An arginine on a surface loop marks this site on a bacterial D-alanyl-D-alanine endopeptidase, and two helices of a 94-residue minibinder meet around it. All structures here are computer models of the complex, and all binding outcomes are predictions drawn from them, not measurements.

Target sequence: MVIDDESGTVLYAKNPSTVQPIASITKLMTAMVVIDAQLDLQERIEITEQDKSTIKWSSSRLRVGTVMTRDDLLRLALMASENRAASALARTYPGGEEAAVAAMNEKAMRMGLSSTRFDDPTGLSSGNVSTAADLARLVQYARRYPVVSEYSTTHEHTVKTRFGPSVFANTNRLVHTNSWNIDLSKTGFIVEAGRCLVMHLSIAAKPMTFVFLDSSGRFTPFADANRIRDWLDPSFTGQKKLK

Starting binder: SSEEEDELKDLIEEMVHLMMEIVFLLSDDDGDDAEYLLQIYKRELKKVVKEFNKKSKVKISIEKLEELIEEVVENYDEKIAFFIIKNYLEKFKQ

The predicted pose of the binder on its target:
């Protein structure tokens, strides 16, 4: 789904009302409800065994016993899609993970996201569902949060812990190029959801919202994004080669 | 040693993560956009493997991981890639 945010015109839509799993796109909502709670961003939080998923096997680069600030956890959840960071944010939310998930669903309801529901704060559950239309609204709303815009487009971040330095990078490869002007980004993947990408960006000085859910097996959401940009601005092809 | 066994398990999980990111980047035809991120993940993978090999009786070969990456990328399917990589690396969890 592709929207010109200035006019509100839907430039492209395919199945915009189909409900499907959204994977780590969930973390946009997790971050927003955590920020809404106005918690101390400098509070040091330890990754615990509780932050290991019980829903399905998942990998992580955050070892149990790692201590970081809530600020660092927000950045890693948004930039690098770190599941244990998102889990720790929800676990330390007032009232714990259950309260965080309840707040996520309450916020979805207040935003009019009638086809959106969250079972967990990471998106590992296939019960975390939405539509392309609902996610376009979520992305547009999330821009009210400067932290979400900044942290979701961070290129890389080094976490210094007692285990040594560890470099995390933005999972959206398009953020790492000068040919894209992205100010909010989130990737997602689980087997049930396929590859997902949401972005807010500018093309030819026009603000745009892109939502890709369950991209086809032959094309990644990044390939789809490149094709749509070339369609919207045919003169751009020369700039891509200069990167 | 139970704490050390948990550390080795965490390092294996980090290796699985990094390898899955690398194979995904290599499987995409828009590889020019991927070079920056690919170099970061390859560097981080080598660091994690070195740390594992310092702590473990059984050593993981970087060369074998590179061969596994090439095999998985040639006929890329995300589910199959994950199964192959996870099963290979979990052999080192004692």
């Amino acid at each position: 789904m592709v929207i010109d945010d200035e006019s509100g015109t839907v430039l492209y839509a395919k199945n915009p009302s189909t409900v499907q799993p959204i994977a780590s796109i969930t973390k946009l909502m997790t971050a927003m409800v955590v920020i809404d709670a106005q918690l101390d961003l400098q509070e040091r939080i330890e990754i615990t065994e509780q932050d290991k998923s019980t829903i399905k096997w998942s990998s992580s680069r955050l070892r149990v016993g790692t201590v970081m600030t809530r600020d660092d956890l927000l950045r890693l959840a948004l930039m690098a899609s770190e599941n244990r960071a998102a889990s720790a944010l929800a676990r330390t939310y007032p009232g714990g993970e259950e309260a965080a998930v309840a707040a996520m669903n309450e916020k979805a309801m207040r935003m009019g996201l009638s086809s959106t529901r969250f079972d967990d704060p990471t998106g590992l559950s296939s019960g975390n569902v939405s539509t392309a239309a609902d996610l376009a609204r979520l992305v547009q709303y999330a821009r009210r949060y400067p932290v979400v815009s900044e942290y979701s487009t961070t290129h890389e971040h080094t976490v210094k812990t007692r285990f040594g330095p560890s470099v995390f990078a933005n999972t959206n490869r398009l953020v790492h190029t000068n040919s894209w002007n992205i100010d909010l980004s989130k990737t997602g993947f689980i087997v049930e959801a396929g590859r997902c990408l949401v972005m807010h960006l500018s093309i030819a000085a026009k603000p745009m919202t892109f939502v890709f859910l369950d991209s086809s097996g032959r094309f990644t959401p990044f390939a789809d994004a490149n094709r749509i940009r070339d369609w919207l601005d045919p003169s751009f092809t020369g700039q891509k080669k200069l990167k | 040693s139970s704490e050390e066994e948990d550390e080795l398990k965490d390092l294996i999980e980090e290796m699985v993560h990094l390898m899955m990111e690398i194979v995904f980047l290599l499987s995409d035809d828009d590889g020019d956009d991927a070079e920056y991120l690919l170099q970061i993940y390859k560097r981080e993978l080598k660091k994690v493997v070195k740390e594992f090999n310092k702590k473990s009786k059984v050593k993981i070969s970087i060369e074998k991981l590179e061969e596994l990456i090439e095999e998985v990328v040639e006929n890329y399917d995300e589910k199959i890639a994950f199964f192959i990589i996870k099963n290979y690396l979990e052999k080192f969890k004692q």

That arginine is the target's R61, with W57 and R63 nearby. Every substitution is in the binder, and each mutant is compared with the baseline, the best design so far.

## Mutant 1: D30->T

What happens to binding when the binder carries D30->T? Predicted binding stays about level. D30, in a binder loop, hydrogen-bonds to the target's N226, whereas threonine only grazes the target's R173. That hydrogen bond appears dispensable, and the baseline is unchanged.

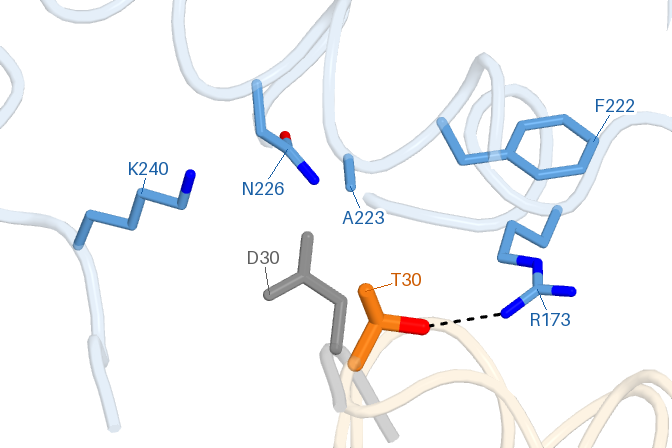
D30->T near the target's R173 and N226, with the old side chain gray, the new one orange and target residues blue. These views use one predicted model apiece and draw its polar contacts as dashes; the discussion ignores those that don't recur across predictions.

## Mutant 2: E44->F

Assume E44->F is introduced: is binding predicted to drop? Yes, sharply. E44, on helix 2, lies against the target's R61 and V167, forming a salt bridge with the arginine and a hydrogen bond to the valine's backbone. Phenylalanine keeps the packing but can make neither polar interaction, which likely explains the loss. E44 stays.

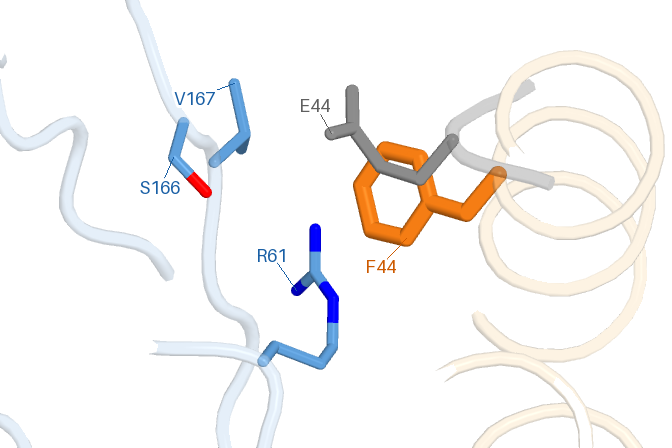
E44->F beside the target's R61, S166 and V167.

## Mutant 3: D10->P

Does D10->P damage predicted binding? It doesn't; binding is roughly stable. D10, on helix 1, pairs with the target's K52 and rests against R63. Proline keeps only the R63 contact, and the binder's F24 slips off the target's T220 and F222. Neither loss seems costly here, but with no gain, D10 stays.

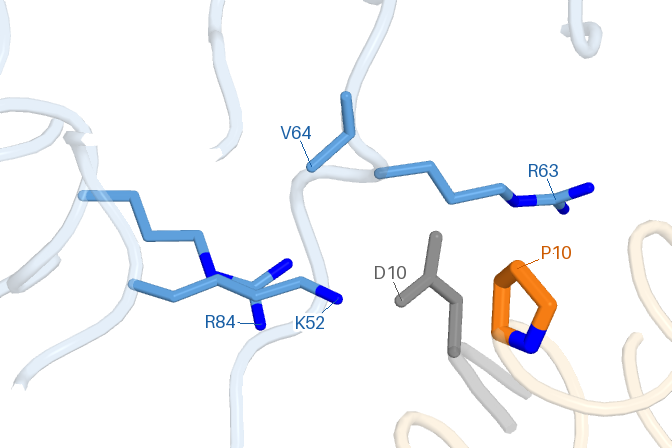
D10->P among the target's K52, R63, V64 and R84.

## Mutant 4: E13->K

How does binding respond to E13->K? It is predicted to deteriorate. E13, on helix 1, forms a salt bridge with the target's R84. Lysine reaches the target's W57 but puts a positive charge beside R84, and the binder's D10 loses its pairing with K52. Repulsion is a plausible cause, and the substitution is dropped.

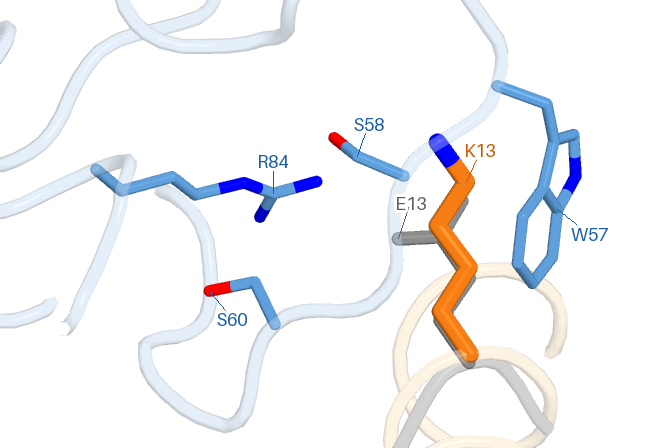
E13->K near the target's W57 and R84.

## Mutant 5: H17->L

Suppose H17->L is made: is binding expected to fall? Yes, it is predicted to fall. H17, on helix 1, sits against the target's S59 and R61 and hydrogen-bonds to S59. Leucine touches both, and S60 too, but cannot hydrogen-bond. This serine-rich loop seems to prefer a polar partner, and leucine is not kept.

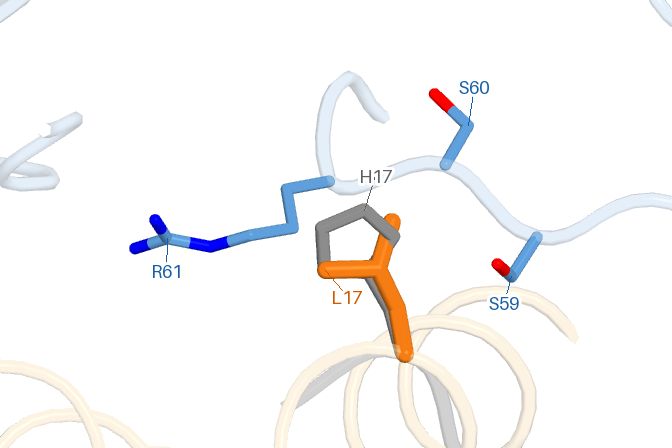
H17->L against the target's S59, S60 and R61.

## Mutant 6: K93->M

Does K93->M harm binding? No, modelled binding holds about steady. At the end of helix 4, neither lysine nor methionine makes lasting contact with the target. The binder's E78 loses its packing against the target's F189, with little apparent effect. The baseline stands.

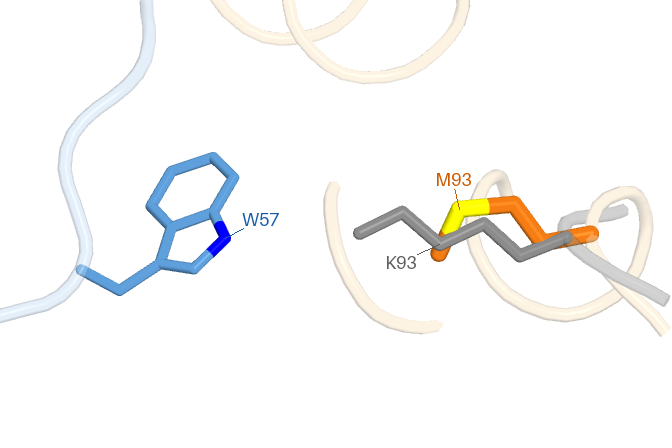
K93->M, with the target's W57 drawn.

## Mutant 7: H17->T

What happens when the binder carries H17->T? Predicted binding improves. Threonine keeps histidine's packing against the target's S59 and R61, and exchanges the hydrogen bond to S59 for one to the backbone of S60. The binder's D10 also gains a hydrogen bond to the target's V64 backbone, but it did so with leucine too. The likelier explanation is a small hydroxyl-bearing side chain that fits close to the loop. This mutant becomes the baseline.

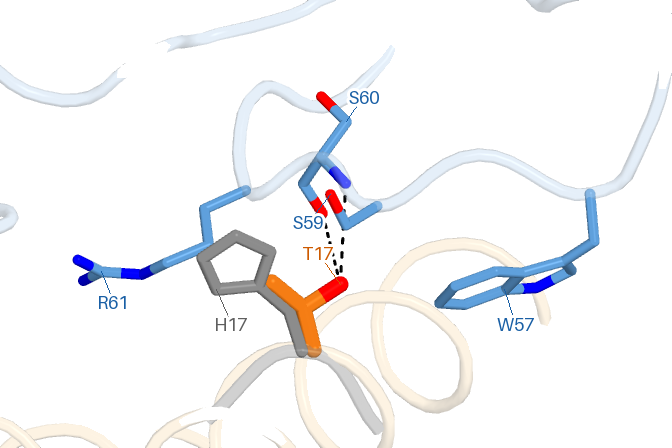
H17->T beside the target's W57, S59, S60 and R61.

## Mutant 8: D33->G

Assume D33->G is introduced: does predicted binding drop? No, it rises. In the baseline, D33 lies against the target's R173 from the loop before helix 2. Glycine only brushes R173, H176 and T177. Contacts alone don't explain the gain, though glycine may let the loop turn with less strain. G33 is carried forward.

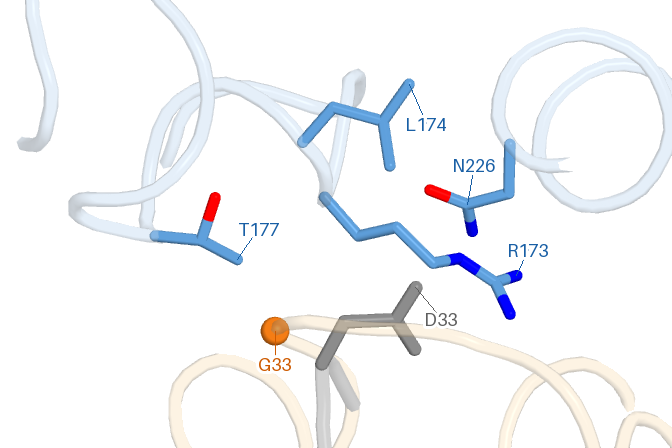
D33->G near the target's R173, T177 and N226.

## Mutant 9: D10->L and F82->D

Do D10->L and F82->D together damage binding? They do; predicted binding suffers badly. The binder's D10 now pairs with the target's K52 and R84, bonds to the V64 backbone and rests on R63, and leucine retains only the last of these. F82, on helix 4, lies against the target's W57, a contact that aspartate loses.

Proline was tolerated at position 10, which hints at the lost aromatic packing. However, D10 had fewer partners then, and neither of these substitutions is tested alone. Both are dropped.

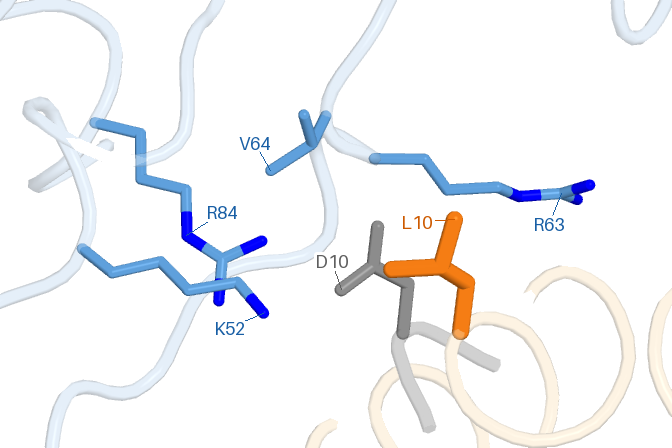
D10->L among the target's K52, R63, V64 and R84.

## Mutant 10: E13->Q and K86->N

What do E13->Q and K86->N do to binding? It is predicted to improve. Glutamine gives up the salt bridge to the target's R84, but packs against W57 and hydrogen-bonds to both W57 and the S58 backbone. On helix 4, K86 rests on W57, while the shorter asparagine hardly reaches it.

Unlike lysine at position 13, a neutral amide can approach W57 without repelling R84. That may help, but the credit belongs to the pair, and both join the baseline.

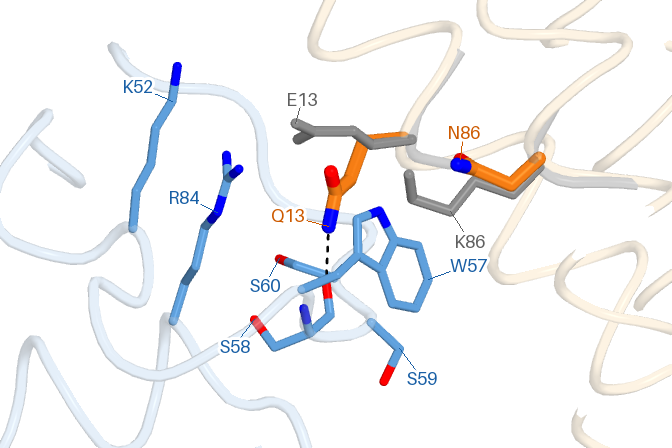
E13->Q and K86->N around the target's W57, S58 and R84.

## Mutant 11: G31->I

With G31->I in place, is binding predicted to drop? Yes, steeply. Neither residue at this loop position holds a contact with the target, although the distant D10 loses its bond to the target's V64 backbone. The loop may need a backbone shape that glycine adopts easily and branched isoleucine resists. G31 stays.

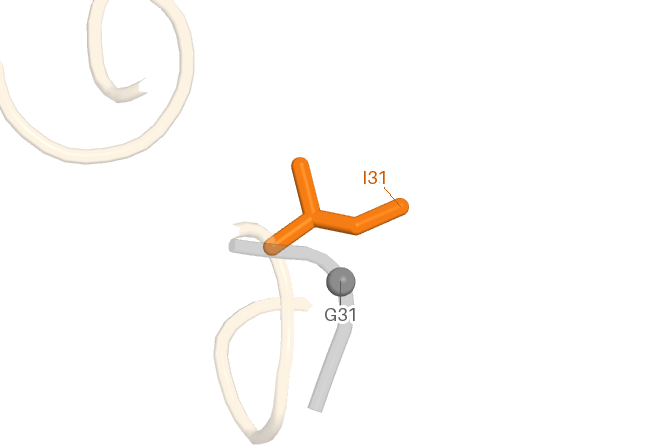
G31->I, with no target residue close enough to draw.

## Mutant 12: E4->L

Does E4->L weaken binding? It does; computed binding suffers greatly. Position 4, early in helix 1, has no stable target contact before or after. Far away, the binder's F24 leaves the target's T220 and F222, and its D28 shifts from T220 toward R173 and R195. Mutant 3 tolerated the same F24 losses, so the contacts leave this drop largely unexplained. E4 stays.

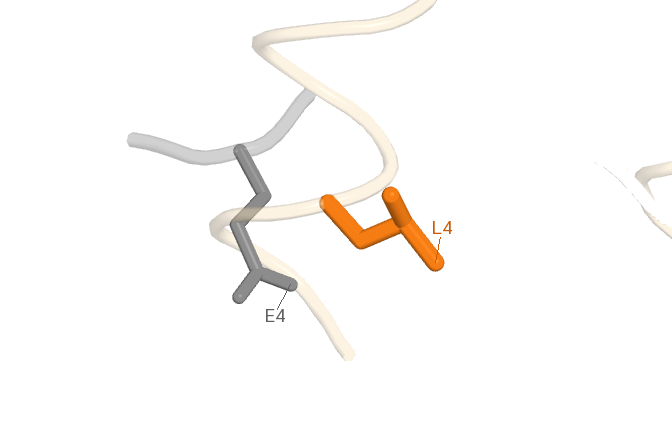
E4->L, with no target residue near enough to show.

## Mutant 13: F83->I

What happens to binding with F83->I? The prediction is about level. Unlike its neighbour F82, this helix 4 residue does not engage the target, and neither does isoleucine. Exchanging one hydrophobic side chain for another seems tolerated, and the baseline is unchanged.

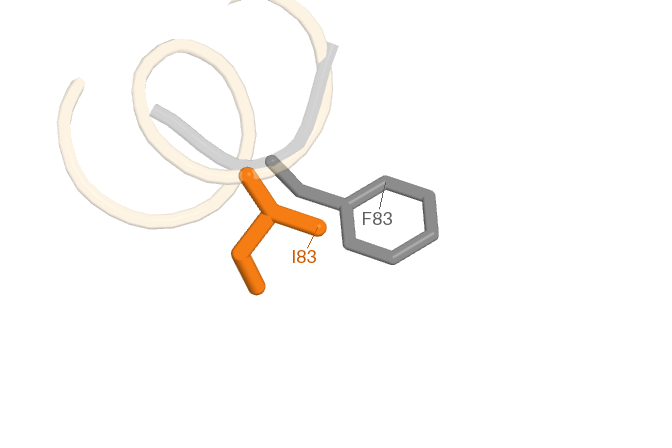
F83->I, with no target residue within drawing range.

## Mutant 14: A34->S

Suppose A34->S is introduced: is binding expected to fall? No, it is predicted to stay about level. At the start of helix 2, alanine and serine both just skim the target's R173. The added hydroxyl finds no target partner, and A34 stays.

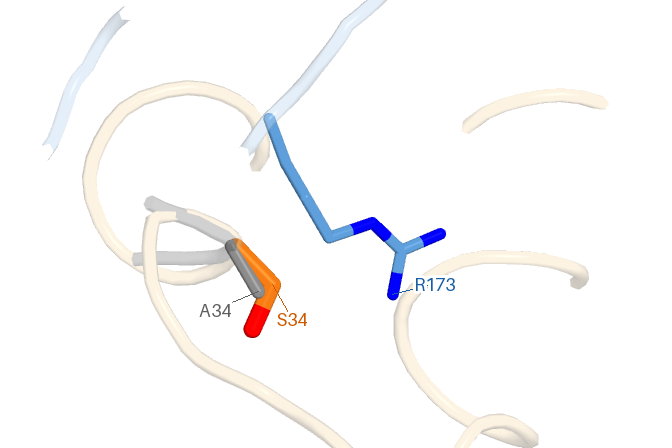
A34->S near the target's R173.

## Mutant 15: G31->I and E51->D

Do G31->I and E51->D impair binding? They do; predicted binding is far worse. In the baseline, G31 has no steady target contact, while E51 on helix 2 forms a salt bridge with the target's R63. The mutant cannot be placed reliably on the target, so its contacts are unknown. A shorter acid might struggle to reach R63, but G31->I alone is already very costly, so E51->D cannot be judged. Neither is kept.

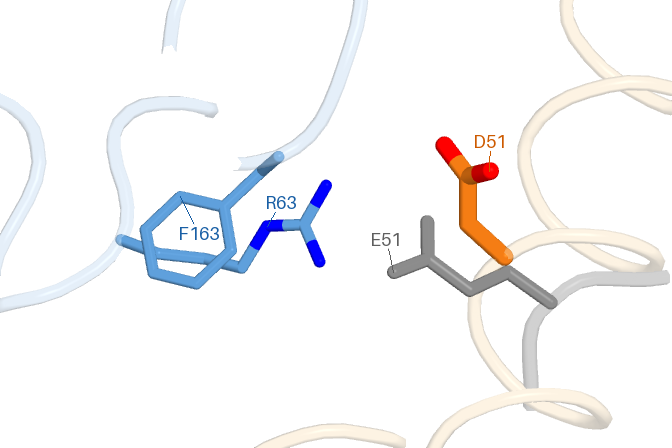
E51->D near the target's R63 and F163, with the mutant laid onto the earlier design's pose.

## Mutant 16: D32->E

How does binding respond to D32->E? Predicted binding stays about level. D32, in the binder's loop, rests on the target's T177 and pairs with K240. The longer glutamate loses the salt bridge and only grazes T177, suggesting that these contacts contribute little. D32 stays.

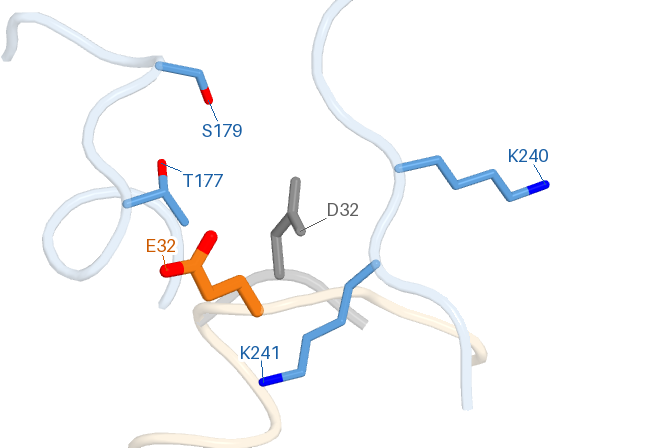
D32->E near the target's T177, S179 and K240.

## What the target favors

The best design is mutant 10, carrying E13->Q, H17->T, D33->G and K86->N. It is predicted to bind far better than the starting binder, and its interface is modelled with confidence.

Final binder: SSEEEDELKDLIQEMVTLMMEIVFLLSDDDGDGAEYLLQIYKRELKKVVKEFNKKSKVKISIEKLEELIEEVVENYDEKIAFFIINNYLEKFKQ

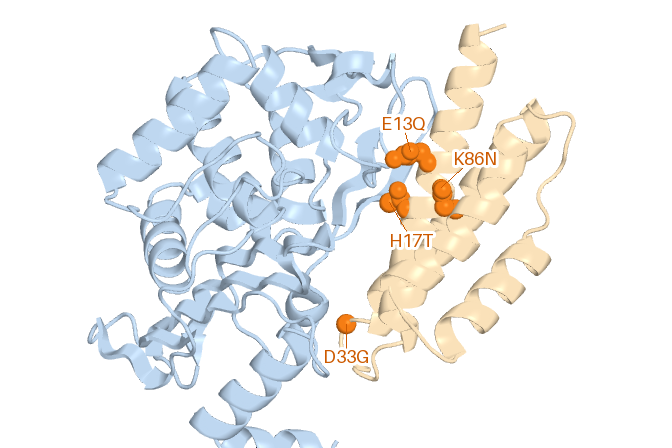
The final complex, with the target pale blue, the binder pale orange and side chains that differ from the start as orange spheres.

The predictions favor a polar grip on the target's loop from W57 to R63. Binder position 44 wants an acid facing R61, and position 17 does best with threonine bonding to the S60 backbone. Glutamine at 13, tested only alongside N86, fits against W57 and S58, while V16 and F82 give W57 hydrophobic company. The binder's E14, E51 and E78 pair with the target's R61, R63 and R195, though their individual worth is not established. In the binder's loop, glycine is favored at 31 and 33, while the polar contacts at 30 and 32 appear optional.

The predictions argue against phenylalanine at 44, leucine at 17, a positive charge beside the target's R84, and combining D10->L with F82->D. They also disfavor leucine at 4 and isoleucine at 31, even though neither position holds a contact with the target.